# Design review: a minibinder against a Burkholderiaceae DUF2795 protein

A surface made largely of alanine gives a binder little to grip. Methyl groups offer only shallow relief, so the opposing side chains must lie close and fit well. This site on a DUF2795 domain-containing protein from Burkholderiaceae posed that problem, with an alanine-rich helix bordered by acidic residues and by an N-terminal tail rich in proline, alanine and glycine.

Target sequence: MPSTPAPAAGSSGQRPPNDAALDALKQRVQQAIDDVSYPARRDTLIDSAREHDAPADVVDALRTLPDESFGSFNEVSASIAAHA

Starting 63-residue minibinder: SRRERFLRMAEEMLESRPEYGDFILRLELGGHVFEFPVSKDASDEQARRIFRTIRLLAEKFMN

This is the structural model for those sequences.
């Protein structure tokens, strides 16, 4: 499989101390929206999470996302990290 | 700035996606790894969305 090298902008920072909390949030979100077909809009993600009775922190994370269509869970997960 | 150069490079890779075929854009920022699968057939809107996410990540995790 071809692999494009990651863009190296000259800096990799230190690991943040909150990696475990962010990873746990991402996993809970993944579970809450595991039945979503992509591309999916933010409201579709929120609706799926509510149908799964997701905890408030999951719904709140999804509410912080831009009102856009997302192409994969990787995009959703990355956007959550950007806003956390 | 390094952030601006990083973002320009990422934008160029996304704009050139038809030439690369399918690929995974992998970023290492602030000790986090982010991977974005990009289809050669991804729309301009999908590419712009991925770039906006990358910009936000760079603002948060890149000094």
């Amino acid at each position: 499989m071809p692999s494009t090298p990651a863009p190296a902008a000259g800096s990799s920072g230190q690991r943040p101390p909150n990696d475990a909390a962010l990873d746990a949030l991402k996993q809970r979100v993944q579970q809450a929206i595991d039945d979503v077909s992509y591309p999916a809009r933010r409201d579709t993600l929120i609706d799926s999470a509510r149908e799964h009775d997701a905890p408030a922190d999951v719904v709140d994370a999804l509410r912080t996302l831009p009102d856009e269509s997302f192409g994969s869970f990787n995009e959703v997960s990355a956007s959550i990290a950007a806003h956390a | 700035s390094r952030r601006e150069r990083f973002l320009r490079m990422a934008e160029e890779m996304l704009e050139s996606r038809p030439e690369y075929g399918d690929f995974i854009l992998r970023l290492e920022l602030g000790g986090h790894v982010f991977e974005f699968p990009v289809s050669k057939d991804a729309s301009d809107e999908q590419a712009r969305r991925i770039f906006r996410t990358i910009r936000l990540l760079a603002e948060k995790f890149m000094n």

All structures and outcomes described here were computed, and they remain plausible predictions that no experiment has checked.

At the start, binder Phe34 and Phe36 on strand 2 and Thr53, Leu56 and Leu57 on helix 2 covered the alanine face, formed by target Ala78, Ala81 and Ala82. Binder Arg49 and Arg52 formed salt bridges with target Glu75 and Glu68, respectively, at the acidic edge. Binder helix 1 and strand 1 met the target's tail. Each variant was made from the running best and compared with it, and every substitution was in the binder.

## The alanine face and its margins

The first variant was p.Phe23Met + p.Leu25Ile + p.Leu57Tyr. On binder strand 1, Phe23 had grazed target Thr4 and Leu25 had grazed target Pro7, while Leu57 on helix 2 had rested against target Ala81 and Ala82. Predicted binding was greatly reduced, and the variant could not be placed reliably on the target. Tyrosine may have been too bulky for the space over the alanines, although the strand substitutions could also have disturbed the fold.

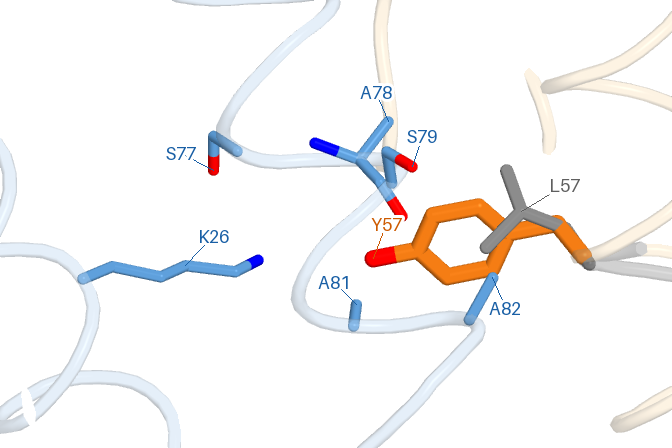
The p.Leu57Tyr site near target Ala78, Ala81 and Ala82, with the variant laid onto the earlier pose, the old side chain gray, the new one orange and target residues blue. The close-ups each come from a single predicted structure, whose polar contacts are dashed; a bond that most other predictions lack is treated as absent in the text.

In the binder loop leading into strand 2, p.Gly31Val replaced a glycine that had brushed target Pro16. Predicted binding was essentially unchanged, and glycine stayed. The valine made only glancing contact with target Asp19. The binder shifted, with Arg49 losing its packing against target Phe70 and Thr53 against target Ser79, so the added side chain seemed to rearrange the interface for no net gain.

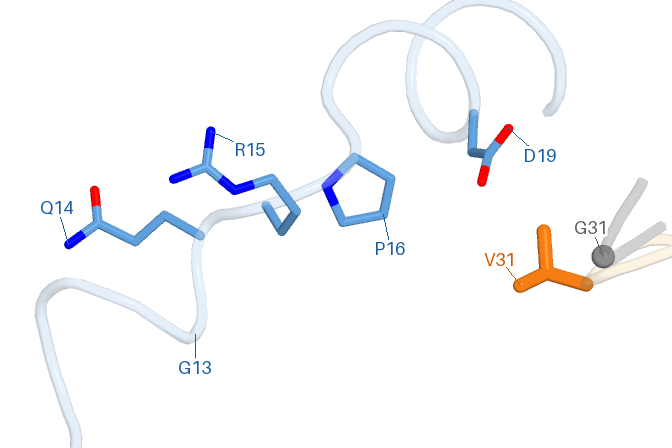
The p.Gly31Val site beside target Arg15, Pro16 and Asp19.

## Strand 2 and the acidic edge

The substitution p.Pro37Glu removed a strand 2 proline that had lain against target Asn74. It was predicted to boost binding, and this variant became the running best. The glutamate only skimmed target Ser72, Asn74 and Glu75, but the pose moved. Binder Gln46 gained a hydrogen bond to target Glu75, while binder Arg49 lost its salt bridge to that residue. The benefit may have come from this repositioning, or from freeing a strand of proline's backbone constraints.

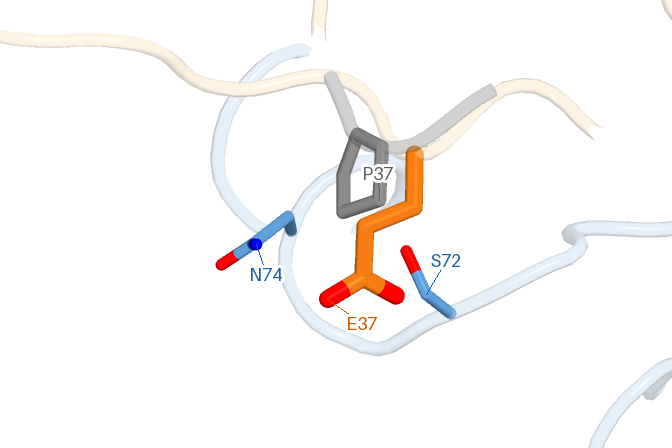
The p.Pro37Glu site with target Ser72 and Asn74.

On the same strand, p.Phe34Met replaced the ring that had covered target Ala78 and Ala81. The variant was predicted to bind far worse and yielded no dependable bound structure. Methionine is also hydrophobic, but it is narrow and flexible, which suggested that this shallow patch needed the broad, rigid shape of a phenyl ring.

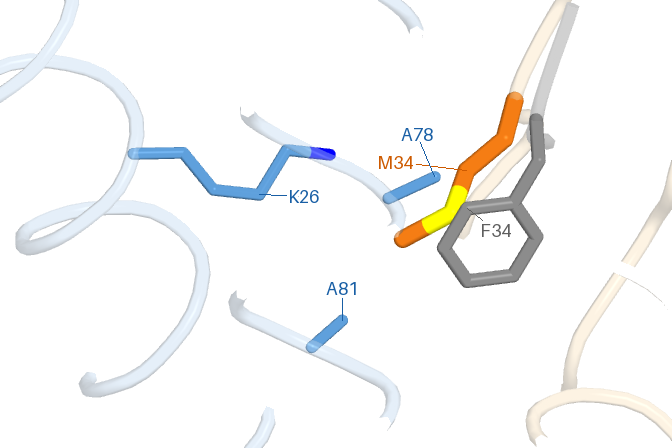
The p.Phe34Met site with target Lys26, Ala78 and Ala81.

On helix 2, p.Gln46His changed the residue that was now hydrogen-bonded to target Glu75. Predicted binding was greatly improved, and the substitution was carried forward. Histidine kept the hydrogen bond and also packed against the glutamate, while a salt bridge between binder Arg49 and target Glu68 was lost. An imidazole can donate a hydrogen bond from a flat, relatively rigid surface, which probably suited this spot better than a flexible amide.

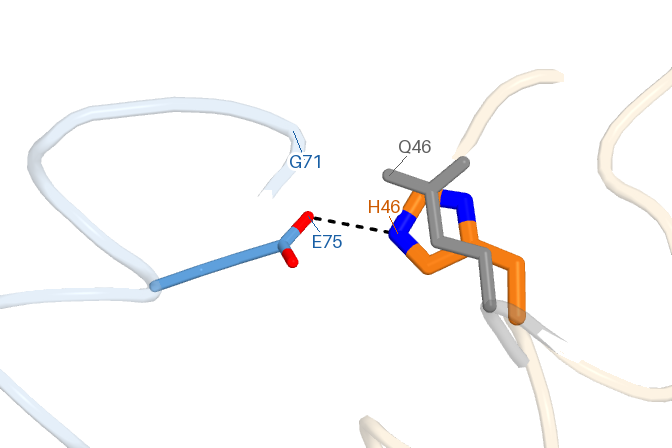
The p.Gln46His site with target Gly71 and Glu75.

## The target's C-terminal helix and its surroundings

The next variant combined p.Arg26Glu + p.Asp44Glu + p.Lys60Arg + p.Asn63Gln. Of these binder positions, only Lys60 on helix 2 had engaged the target consistently, through hydrogen bonds to the backbone of target Ala81 and Ala84. Predicted binding was reduced, and the set was dropped. Arg60 bonded to the backbone of target Ala82 and Ala84 and lay against target Ala82 and His83. Binder His32 gained contacts with target Leu22 and Asp23, while binder Ile50 came away from target Glu75. The larger arginine may have altered how the helix sat, but its effect could not be separated from the others.

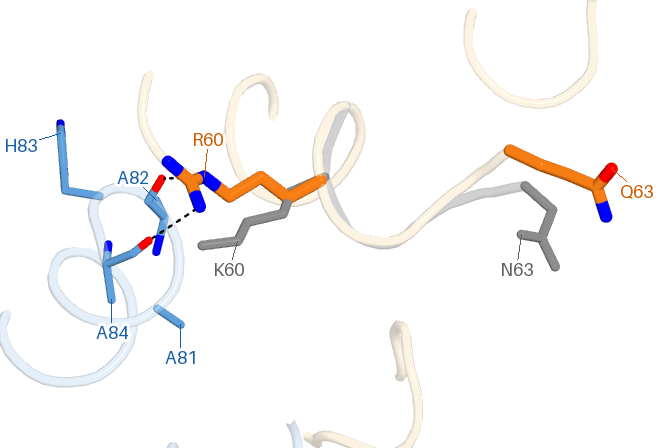
The p.Lys60Arg + p.Asn63Gln sites near target Ala81, Ala82, His83 and Ala84.

In p.Phe34Leu + p.Glu35Asp + p.Phe61Trp, the outgoing Phe34 had covered target Ala78 and Ala81, Glu35 had just reached target Asn74, and Phe61 on helix 2 had leaned on target Ala81. The combination was predicted to diminish binding sharply. Leu34 had no lasting contact, Asp35 still grazed target Asn74, and Trp61 touched target Leu22 and Ala81. Binder Arg49 gained salt bridges to target Glu68 and Glu75 and packing against target Phe70. Losing the ring at position 34 was a likely cause, consistent with the methionine result, and the new contacts did not compensate.

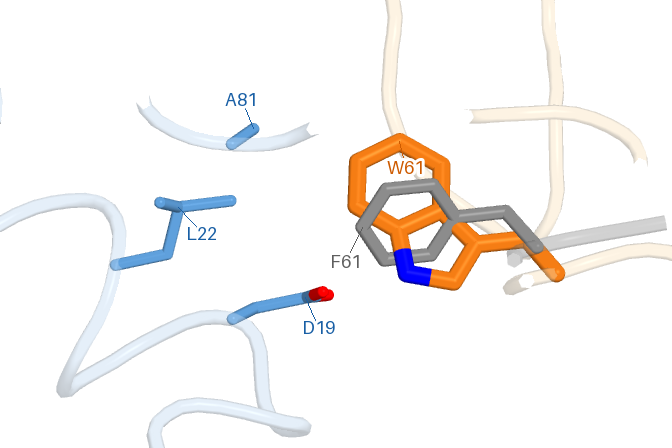
The p.Phe61Trp site with target Asp19, Leu22 and Ala81.

The variant p.Glu37Gln + p.Arg49Asn + p.Leu57Ala + p.Phe61Leu spanned both ends of the target helix. Binder Glu37 had by then been hydrogen-bonded to target Ser72, and Arg49 had lain along target Glu68 and Ser69, bonding to the latter's backbone. Binder Leu57 had covered target Ala81 and Ala82, and Phe61 had met target Ala81. Predicted binding was greatly reduced, with no credible pose. Shorter side chains probably left gaps that the target's alanines could not fill, though no single substitution could be blamed.

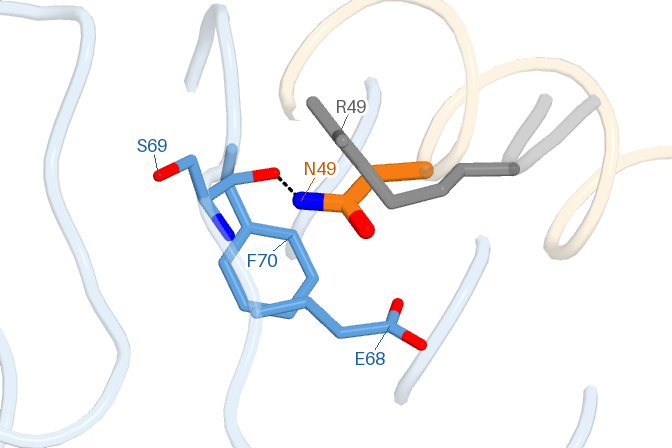
The p.Arg49Asn site with target Glu68, Ser69 and Phe70.

With p.Leu56Ile, a helix 2 leucine resting on target Ala82 was exchanged for its isomer. Predicted binding was about the same, and leucine was retained. Isoleucine touched the same alanine, so the position appeared to accept different branching at equal size.

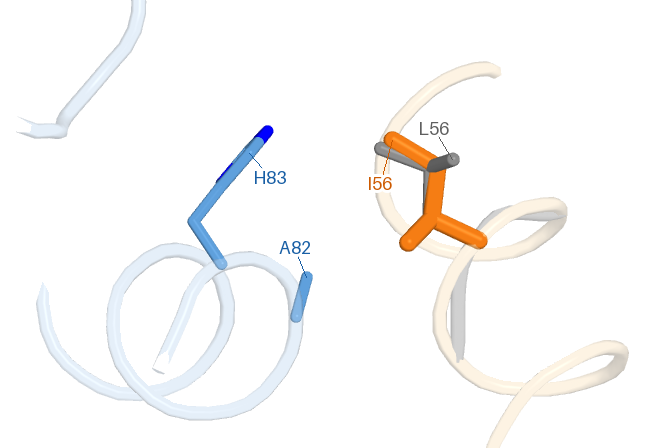
The p.Leu56Ile site with target Ala82 and His83, the old binder laid onto the new pose.

## The periphery and the contact with target Asp19

Near the binder's C terminus, p.Met62Leu altered a loop residue that had made no sustained contact with the target. This variant was predicted to bind worse and was set aside. Leucine made none either, so the contacts did not explain the loss.

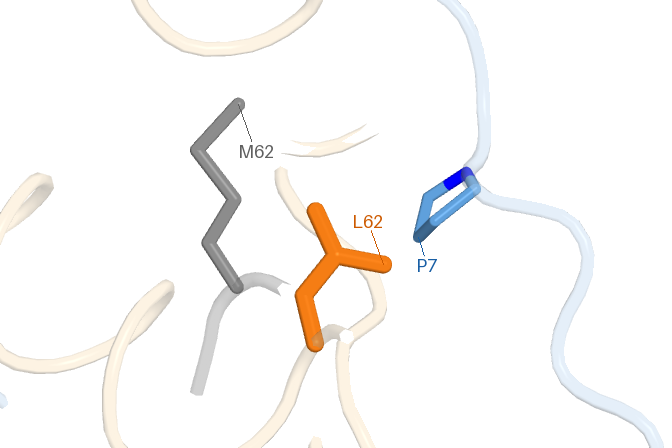
The p.Met62Leu site with target Pro7.

On helix 1, p.Pro18Lys replaced a proline that lay outside the interface. Predicted binding was effectively unchanged, and the running best stayed as it was. The lysine also stayed clear of the target, its charge apparently finding no partner there.

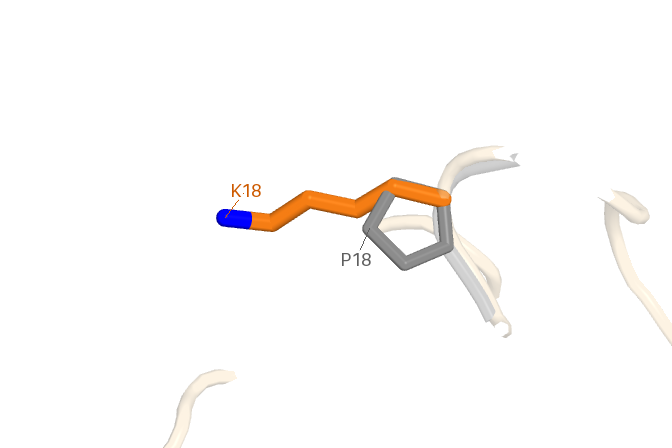
The p.Pro18Lys site, with the old binder laid onto the new pose and no target residue near enough to draw.

In p.His32Asn + p.Ser39Ala + p.Asp44Glu + p.Phe51Tyr, only His32 on strand 2 had held a regular contact, both packing against and hydrogen-bonding to target Asp19. The variant was predicted to bind far worse, and its placement was uncertain. The shorter asparagine may have failed to reach the aspartate. Alternatively, the loop and helix 2 substitutions may have unsettled the binder itself.

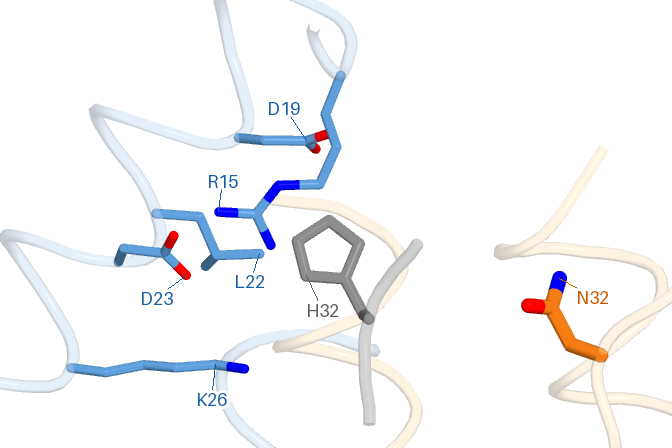
The p.His32Asn site near target Asp19, Leu22 and Asp23, the variant laid onto the earlier pose.

The charge reversal p.Glu12Arg fell on a helix 1 residue with no regular target partner. It left predicted binding about level and was not kept. Arginine found no partner either, suggesting that positive charge away from the target's acidic residues added little.

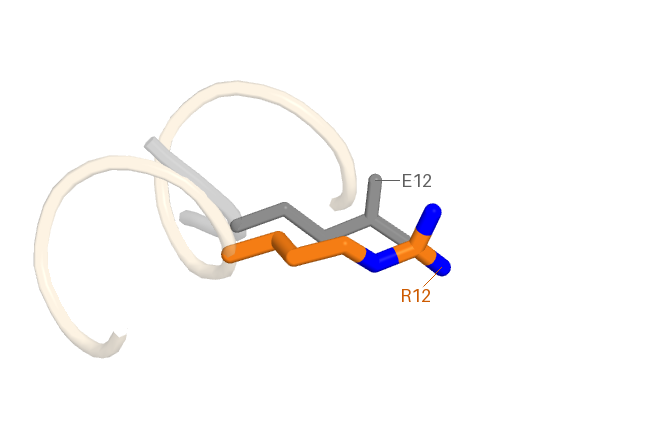
The p.Glu12Arg site, with no target residue near enough to draw.

## Strand 2 along the target helix

The substitution p.Glu35Tyr put a ring where glutamate had lightly touched target Asn74. Predicted binding was largely unchanged, so glutamate remained. Tyrosine packed against that asparagine and the pose shifted, but covering this polar residue apparently brought no net benefit.

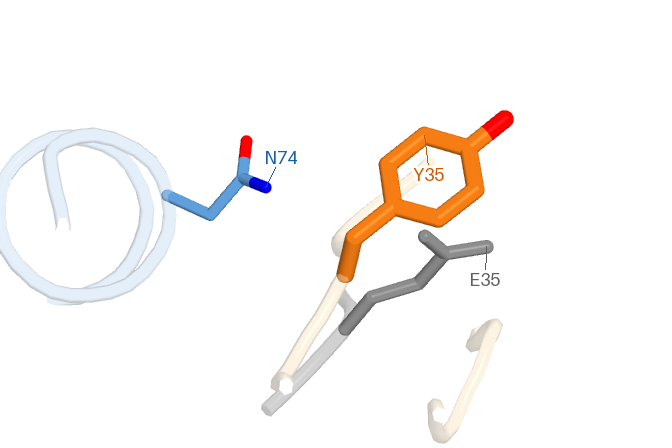
The p.Glu35Tyr site with target Asn74.

Next door, p.Phe34Tyr added a hydroxyl to the ring lying over target Ala78 and Ala81. It was predicted to diminish binding greatly. The ring still met both alanines, but the binder moved, its Phe61 left target Ala81, and its His32 switched hydrogen-bond partners from target Asp19 to target Asp23. The hydroxyl probably needed room or solvation that the original pose could not supply. Together with the methionine and leucine variants, this pointed to a need for phenylalanine's particular size and nonpolar edge.

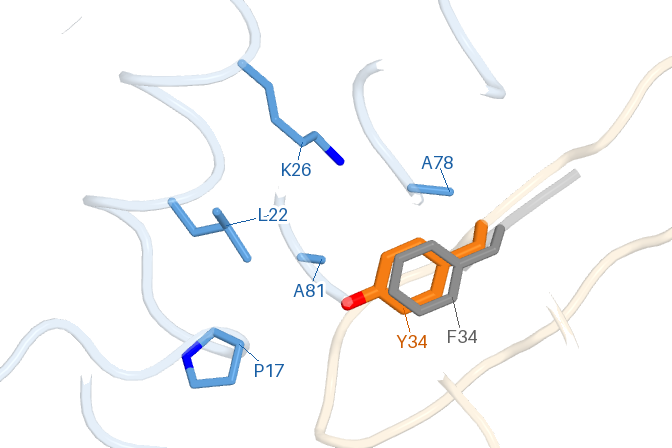
The p.Phe34Tyr site with target Leu22, Lys26, Ala78 and Ala81.

## The binder's helices and the target's loops

The variant p.Arg8Glu + p.Ala10Val + p.Pro18Lys + p.Val38Ile changed three helix 1 residues and one on strand 2, none of which had been in persistent contact with the target. Predicted binding was improved, and all four entered the running best. The pose shifted, yet the new residues also stayed off the target, leaving the gain unexplained by contacts. Altered packing within the binder was one possibility. Since p.Pro18Lys had been neutral alone, it was unlikely to be the sole cause.

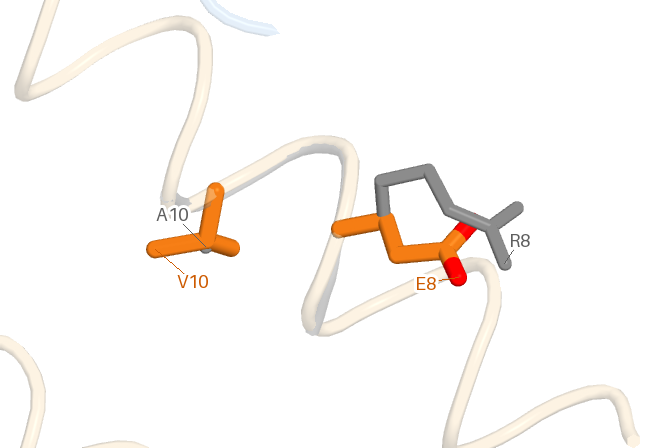
The p.Arg8Glu + p.Ala10Val sites, with the old binder laid onto the new pose and no target residue near enough to draw.

On helix 2, p.Leu56Phe enlarged a residue that now rested on target Ala82 and His83. Predicted binding was severely reduced. Phenylalanine kept contact with the histidine but lost the alanine. Given that isoleucine had been tolerated, the ring was probably too large or rigid to settle against the end of the target helix.

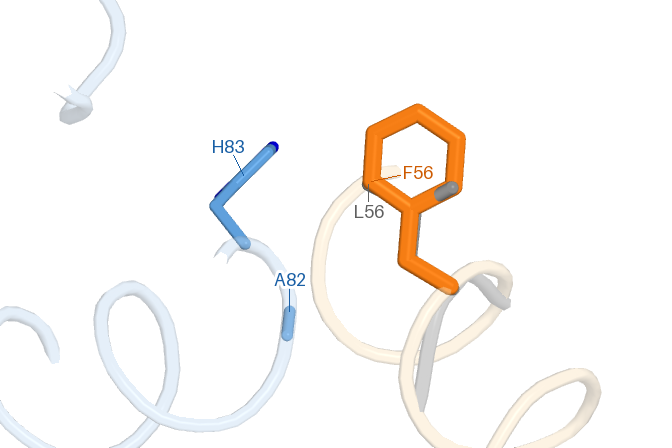
The p.Leu56Phe site with target Ala82 and His83.

In p.Met13Trp + p.Leu29Trp + p.Arg49His, neither Met13 on helix 1 nor Leu29 on strand 1 had held a stable contact. Binder Arg49 had lain against target Glu68 and bonded to the backbone of target Ser69. The variant was predicted to bind better and became the running best. Both tryptophans reached the tail, Trp13 at target Pro5 and Trp29 at target Gly10 and Ser11. Binder His49 preserved the arginine's contacts and added target Phe70, while binder Glu37 lost hydrogen bonds to target Ser72 and Asn74. Broad indole rings suit proline and exposed backbone, which may explain the gain, but the histidine could equally have contributed.

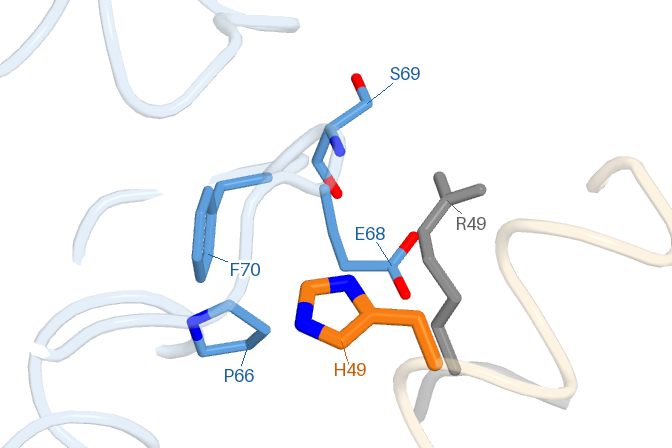
The p.Arg49His site with target Pro66, Glu68, Ser69 and Phe70.

The substitution p.Glu45Asp shortened a helix 2 side chain whose negative charge had sat close to target Glu68. Predicted binding was about unchanged, and the substitution was not adopted. Aspartate made no lasting target contact, the pose shifted, and binder Trp13 lost target Pro5. Any relief of repulsion may have been offset by that lost packing.

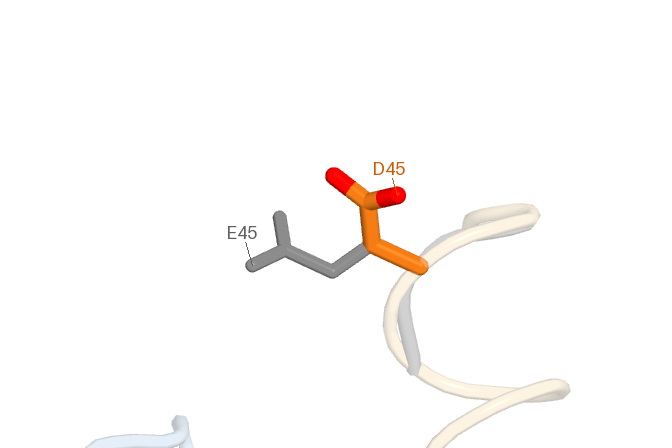
The p.Glu45Asp site, with the old binder laid onto the new pose and no target residue near enough to draw.

## The interface as a whole

The best design overall carried p.Arg8Glu + p.Ala10Val + p.Met13Trp + p.Pro18Lys + p.Leu29Trp + p.Pro37Glu + p.Val38Ile + p.Gln46His + p.Arg49His. It was predicted to bind far better than the starting design, and its interface was modelled with confidence.

Its sequence: SRRERFLEMVEEWLESRKEYGDFILRLEWGGHVFEFEISKDASDEHARHIFRTIRLLAEKFMN

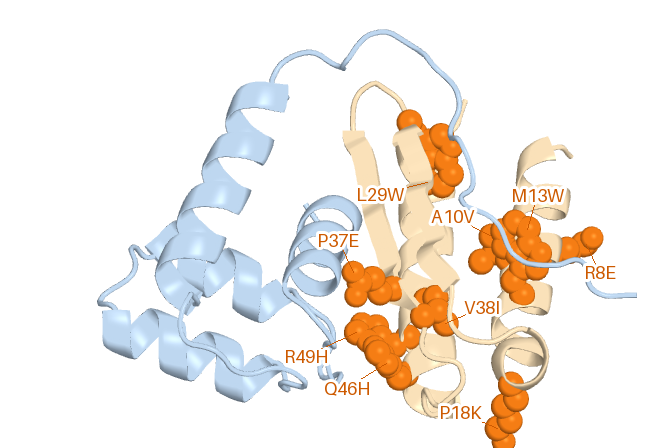
The whole final complex, with the target pale blue, the binder pale orange and side chains that differ from the start shown as orange spheres.

On the alanine face, the predictions favored closely fitted nonpolar side chains. Binder Phe34 over target Ala78 and Ala81 was the clearest requirement, and binder position 56 suited leucine or isoleucine. Binder Phe36, Thr53, Leu57 and Phe61 completed the cover, flanked by His32 bonding to target Asp19 and Lys60 to the target's C-terminal backbone, though none of these was tested alone.

At the acidic edge, the predictions favored hydrogen bonding combined with packing, above all from binder His46 against target Glu75. Binder His49 and Arg52 engaged the loop around target Glu68. Along the tail, binder Trp13, Tyr20 and Trp29 supplied aromatic surface, and binder Glu28 paired its backbone with that of target Gly10 and Ser11. Support for the tryptophans and His49 came only from their combination.

The predictions argued against replacing binder Phe34, even with tyrosine, against phenylalanine at binder position 56, and against trimming several interface side chains together. They favored preserving the fit over the alanines first, since added salt bridges or peripheral contacts did not rescue variants in which that fit was lost.